# A nanobody against hydroxymyristoyl-ACP dehydratase

Exposed strands, a helix end and flexible loops pose a mixed chemical problem: a binder must cover nonpolar surface while supplying partners for the backbone groups and acidic side chains beside it. Such was the site on hydroxymyristoyl-ACP dehydratase from Pseudomonadota, an enzyme of fatty acid synthesis. All structures here were modeled, so every effect on binding is a prediction, not a measurement.

Target sequence: MPEQARWQTIAADHPALPGHFPGNPIVPGVVLLSQVWDAVCREAGTPLHCTGWPSVKFLAPLLPGVPFRVDVEFGAAQSAKFVCRTAAGTIAQGSVRFSGEKT

Starting nanobody: QVQLVETGGGLVQAGGSLRLSCVASGGTSSINYVGWFRQAPGKERDFVAGIFGDDGATYYQDSVKGRFTISRDNAKNTVYLQMNSLKPEDTAVYYCKAPGFFDRSTGEFQSVWGRGTLVTVSS

The two are predicted to dock like this:
């Protein structure tokens, strides 16, 4: 399995999505950020402790089932930049801080 | 086109020590995080240790804490893994990894892996 470049989806029946309407709900930003966080930990190779999100911009909606990817670039201090993309372009970007130490 | 090359593997008796080196070359991008991983025969690659460039923060798999030390020499663009008190279960091919580099052949960001260096610990 490739270590980084991976397309994924959020299922329409995801627990955090409104499941009661037959329409096409938008993936909540917090659900997308949970996928960003999973990608950061996967790229580091070890669980990390998120300490904050200094910037987050949501640039376009994401619908369930639409393929997207998370690209992560680690900073020099315990931080990372992220970009979320679909085939149509960037849907979110920002930065996250973390540590390995539980407080 | 960043390349990572591991050196320092070899055969050592249990209780012995080895120091692995991961030398980065060929790129203009900053290498901000380097992780060491290992793969024993028939198993998946496992995280061993990781280090951030400027603040020097380090991370270790529990099974190696107190025995392994990851460090970085910025002047040599090299990350080291000092392995002390080696055990037969440490036998594996050791790889270094630097995530988040652009791969021109695919047009995507990809992790860069070294070729691996074999560490064999005999009982």

Residues are numbered sequentially along each chain, without an antibody numbering scheme. Each design carried one mutation in the nanobody and was compared with the running best, initially the starting sequence.

## The CDR2 loop and the CDR3 strand

With glutamine in place of Asp55, the first design scored far below the starting nanobody. In CDR2, the aspartate had rested against the target's Ala77; the longer, neutral glutamine left no reliable model of the complex. That modest contact did not explain so large an effect.

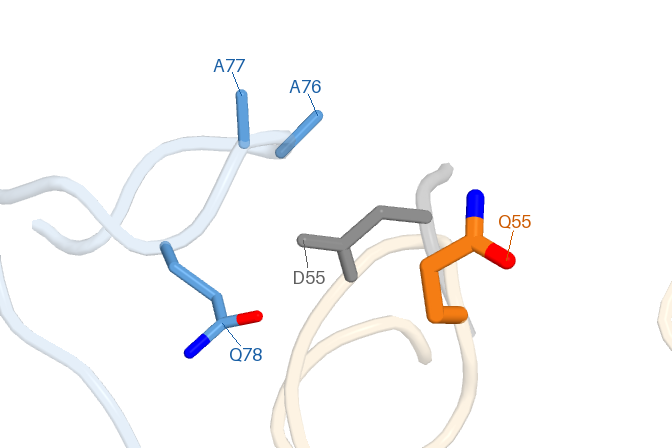
Glutamine in place of Asp55 near target Ala76, Ala77 and Gln78, with the old side chain gray, the new one orange and target residues blue. Each close-up shows one of several predicted models, with close polar atoms joined by dashes; only those that persist from model to model count as bonds in the text.

Valine in place of Phe109, in CDR3, was expected to give a much weaker binder. The ring had lain against the target's Asp71, and with valine no dependable binding mode emerged. A short, branched side chain probably could not cover the same stretch of target strand.

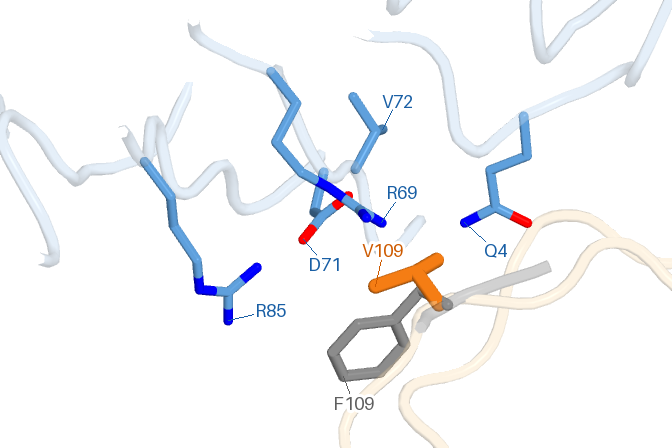
Valine in place of Phe109, overlaid on the earlier pose, near target Arg69, Asp71 and Val72.

The design with leucine in place of Gln110 scored far above the starting nanobody and became the running best. Glutamine had only grazed the target's Gln4, whereas leucine packed against it, plausibly using the nonpolar stem of that polar residue. Elsewhere, the binder's Val112 gained contact with target Pro2, and its Tyr59 gained packing on target Gln78 while losing a hydrogen bond to the backbone of target Gly100.

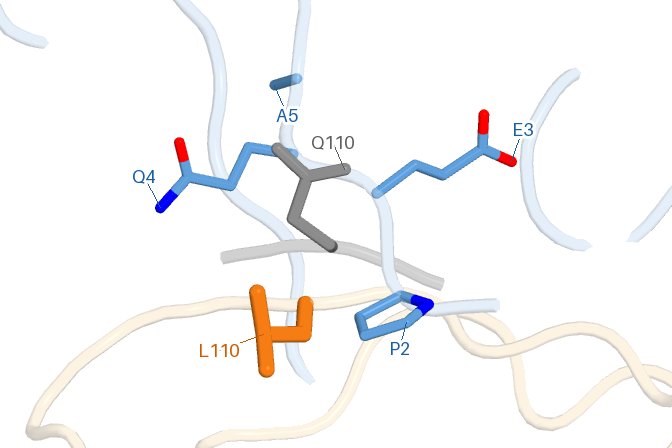
Leucine in place of Gln110 beside target Pro2, Glu3, Gln4 and Ala5.

## Around the target's Phe74 and neighboring loops

Alanine in place of Pro99 was expected to make a stronger binder, and joined Leu110 in the running best. This CDR3 proline had touched target Glu43 and Phe74; alanine kept only the Phe74 contact. The gain may have come from relieving crowding or proline's restraint on the backbone.

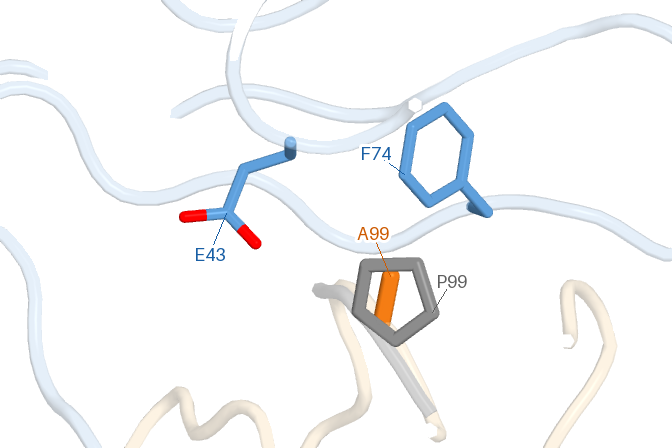
Alanine in place of Pro99 beside target Glu43 and Phe74.

Putting alanine in place of Gly53 produced a design that scored far below the running best. The CDR2 glycine had merely brushed target Ala76, yet one added methyl group left the complex without a credible pose. The loop may have needed glycine's small size or its access to unusual backbone angles.

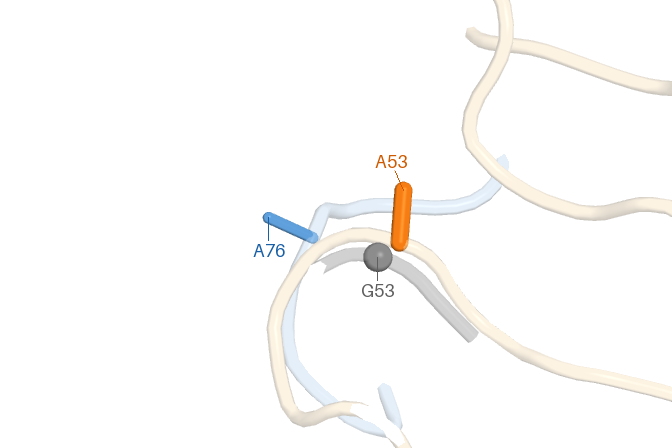
Alanine in place of Gly53, overlaid on the earlier pose, near target Ala76.

Histidine in place of Tyr59, also in CDR2, scored about level with the running best and was not kept. The smaller ring preserved the hydrogen bond to target Gln78 and the packing on target Gly100, but lost target Leu48. That last contact therefore appeared dispensable.

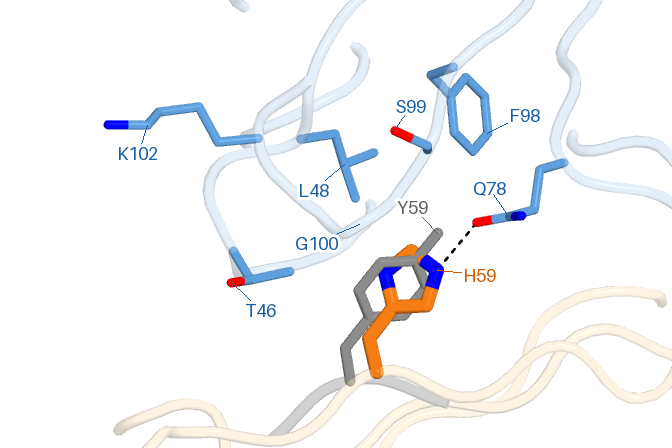
Histidine in place of Tyr59 among target Leu48, Gln78, Ser99 and Gly100.

## The target's N-terminus and helix end

With alanine in place of Leu110, the nanobody was expected to be a weaker binder. Leucine's packing on target Gln4 gave way to no consistent contact, and the binder's Trp113 lost its backbone hydrogen bond with target Met1. Alanine was probably too short and glutamine too polar to do leucine's job, so leucine stayed.

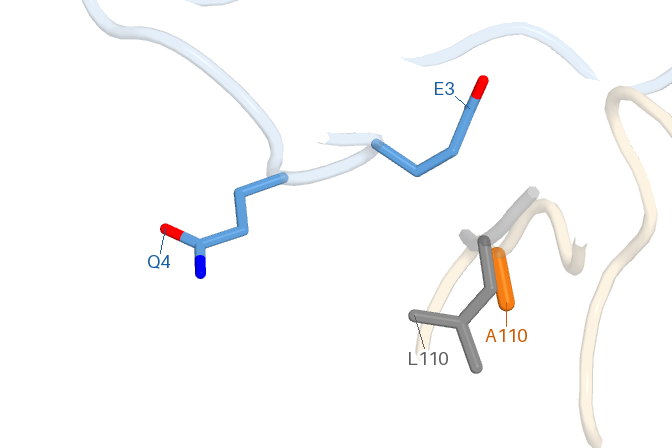
Alanine in place of Leu110 near target Glu3 and Gln4.

Arginine in place of Tyr33 scored far below the running best. This CDR1 tyrosine had hydrogen-bonded to the backbone of target Ala44 while packing on Ala44 and Phe74; the arginine design had no trustworthy pose. Although arginine can donate hydrogen bonds, its flexible, charged chain was presumably a poor substitute for a ring between nonpolar residues.

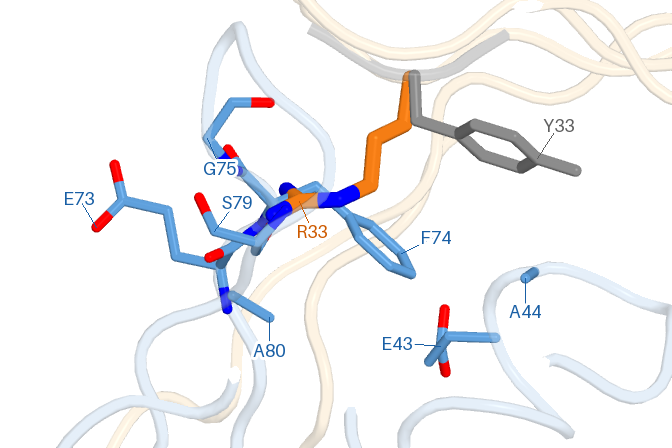
Arginine in place of Tyr33, overlaid on the earlier pose, near target Glu43, Ala44 and Phe74.

A much weaker binder was expected from tyrosine in place of Ala99. Alanine had fitted against target Phe74, but with tyrosine the complex could not be modeled convincingly. Together with the earlier proline result, this suggested a tight space best filled by a small side chain.

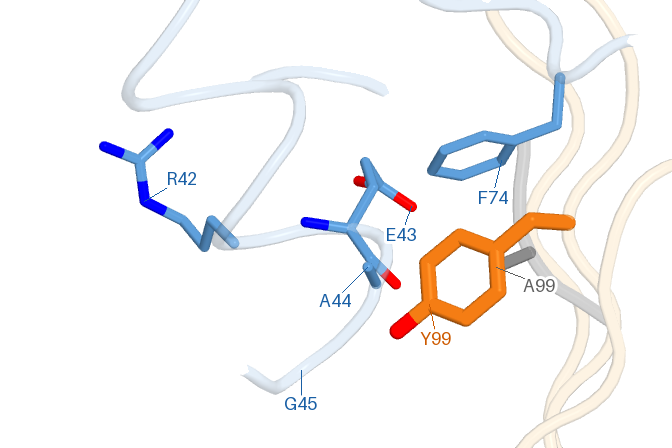
Tyrosine in place of Ala99, overlaid on the earlier pose, near target Glu43, Ala44 and Phe74.

Leucine in place of Val112, in CDR3, left the expected binding essentially unchanged, and valine was retained. Leucine kept the contact with target Pro2 and also reached Met1, while the binder's Tyr59 picked up target Ser99. The extra contacts brought no evident benefit.

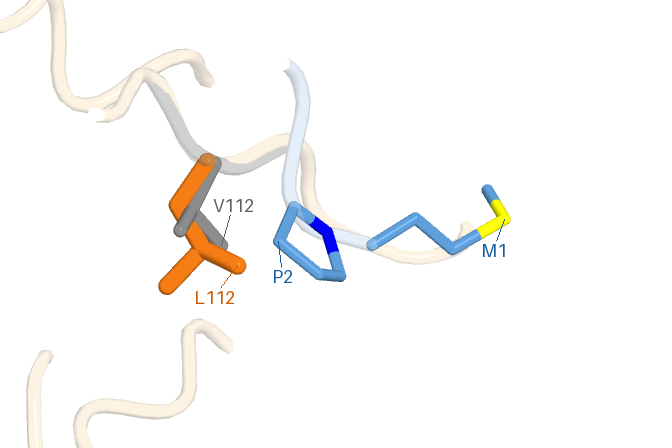
Leucine in place of Val112 beside target Met1 and Pro2.

The design carrying methionine in place of Ser111 scored far below the running best. This CDR3 serine had paired its backbone with that of target Glu3 and hydrogen-bonded to target Glu43. Methionine, bulkier and lacking a hydroxyl, yielded no reliable arrangement of the two proteins, perhaps because it disturbed both links.

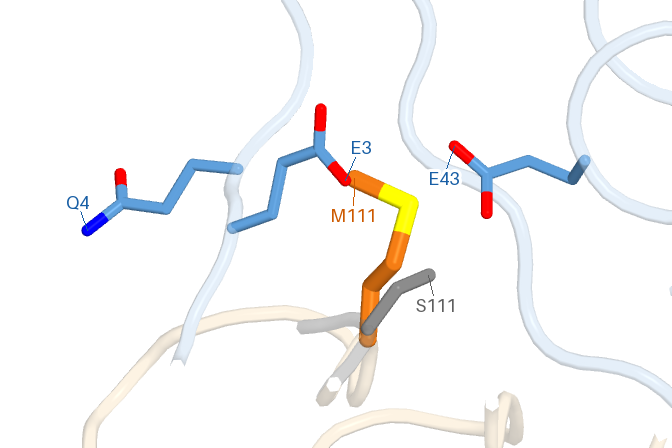
Methionine in place of Ser111, overlaid on the earlier pose, near target Glu3, Gln4 and Glu43.

Glutamate in place of Ser111 was likewise expected to be a far weaker binder. The nanobody adopted a different pose, in which the glutamate only skimmed target Arg85 and Thr90 and serine's bonds to Glu3 and Glu43 were gone. Repulsion from those acids may have contributed, but since neutral methionine also fared badly, added bulk or loss of the hydroxyl was the likelier shared cause.

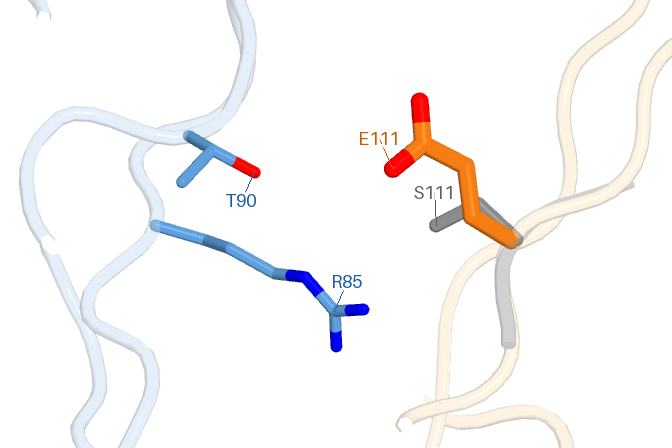
Glutamate in place of Ser111, with the old binder overlaid on the new pose, near target Arg85 and Thr90.

## Side-chain and backbone contacts at Phe74

Leucine in place of Phe52 scored above the running best and was carried forward with Ala99 and Leu110. From CDR2, leucine touched the same target residues as the ring had: Phe74, Ala77, Gln78 and Phe98. The binder's Asn32 also gained packing on Phe74, suggesting that the smaller hydrophobic group let its surroundings settle more closely.

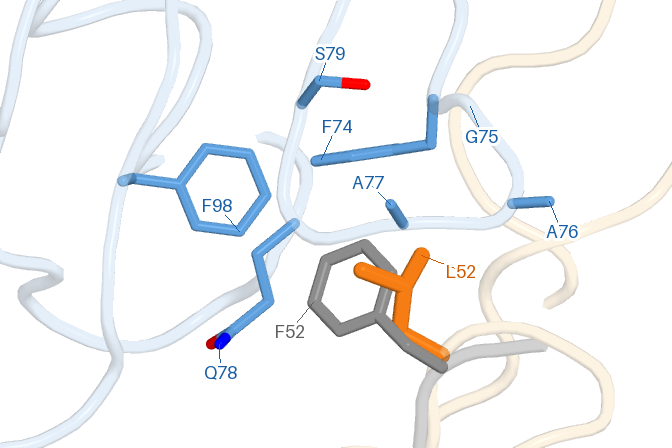
Leucine in place of Phe52 among target Phe74, Ala77, Gln78 and Phe98.

With serine in place of the nanobody's Gly100, a far weaker binder was expected. This CDR3 glycine had made a backbone-to-backbone hydrogen bond with target Phe74, and the serine design found no convincing pose. Serine has the same backbone groups, so its side chain probably obstructed the approach or changed the loop's shape.

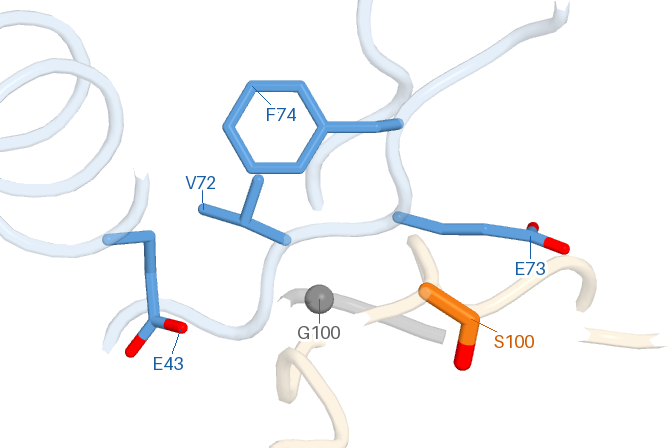
Serine in place of binder Gly100, overlaid on the earlier pose, near target Val72, Glu73 and Phe74.

## Hydrogen bonds to Gln4 and the helix

Glutamine in place of Glu108 scored on a par with the running best, which stayed as it was. The CDR3 glutamate had hydrogen-bonded to target Gln4, whereas glutamine made only glancing contact. Neither the bond nor the charge seemed to matter much, as is common where water can substitute.

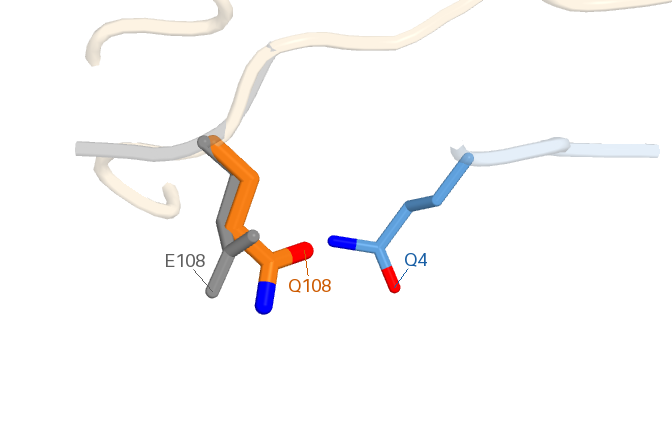
Glutamine in place of Glu108 beside target Gln4.

Tryptophan in place of Tyr33 gave a design that scored far below the running best. No dependable pose replaced tyrosine's packing on target Ala44 and Phe74 and its bond to the Ala44 backbone. Considered alongside arginine, this implied that the site needed tyrosine's particular size and hydroxyl position, beyond simply a ring or a donor.

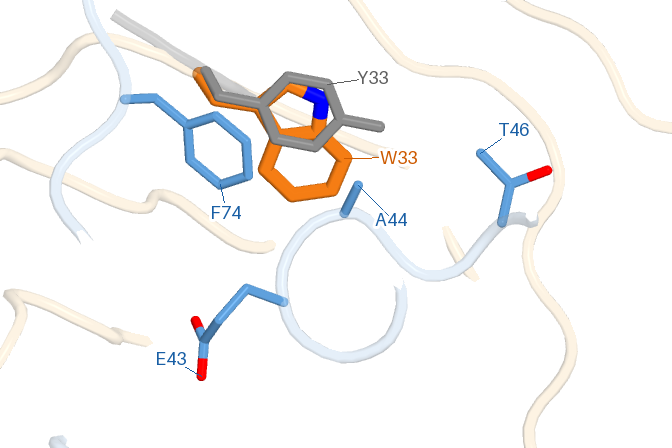
Tryptophan in place of Tyr33, overlaid on the earlier pose, near target Glu43, Ala44, Thr46 and Phe74.

Leucine in place of Lys97, in CDR3, was expected to make a much weaker binder. Lysine had formed a salt bridge with target Glu43 and a hydrogen bond to its backbone. Leucine could supply neither, which probably left the acid short of a partner, and the complex had no credible model.

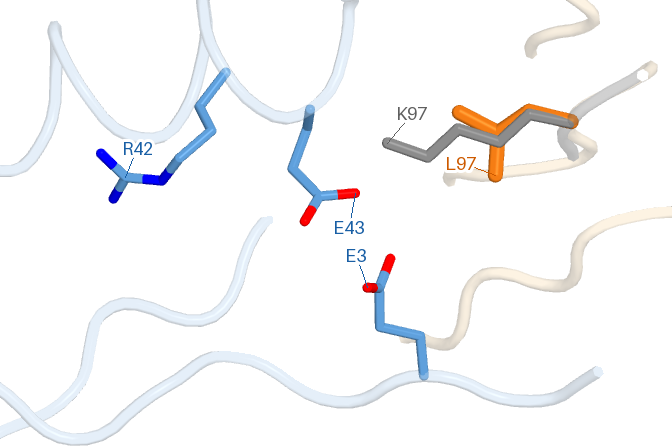
Leucine in place of Lys97, overlaid on the earlier pose, near target Glu3, Arg42 and Glu43.

## What the target wants from a binder

The best design overall combined Leu52, Ala99 and Leu110. It scored far above the starting nanobody, and its interface was predicted with confidence.

Final nanobody: QVQLVETGGGLVQAGGSLRLSCVASGGTSSINYVGWFRQAPGKERDFVAGILGDDGATYYQDSVKGRFTISRDNAKNTVYLQMNSLKPEDTAVYYCKAAGFFDRSTGEFLSVWGRGTLVTVSS

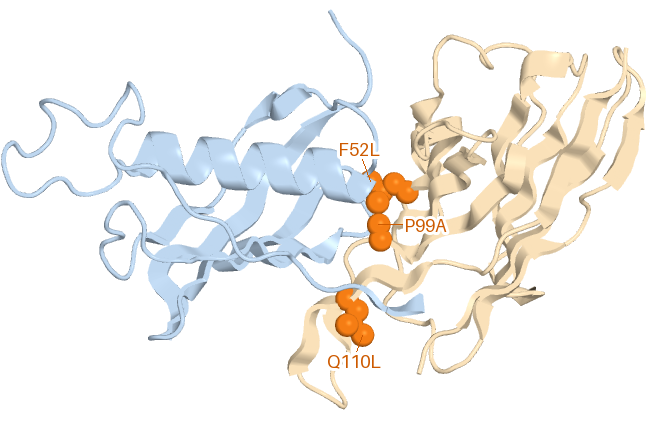
The whole final complex, with the target pale blue, the binder pale orange and side chains that differ from the start as orange spheres.

The predictions favored a close fit around the target's Phe74. On the binder, that meant leucine at 52, a small alanine at 99, tyrosine at 33 bridging to the target's Ala44, and glycine at 100 for backbone pairing. They also favored polar partners for the target's Glu43: a positive lysine at binder position 97 and a small hydroxyl-bearing serine at 111.

Along the target's strands and N-terminus, the preferred binder residues were hydrophobic, with Phe109 over target Asp71 and Glu73, and Leu110 against target Gln4. Binder positions 59, 108 and 112 each tolerated a conservative mutation without gain.

The changes to avoid in the binder were added bulk at 53, 99, 100 or 111, shorter side chains at 109 or 110, and replacement of Tyr33 or Lys97. Aspartate was also favored over glutamine at 55, for reasons the contacts left unclear.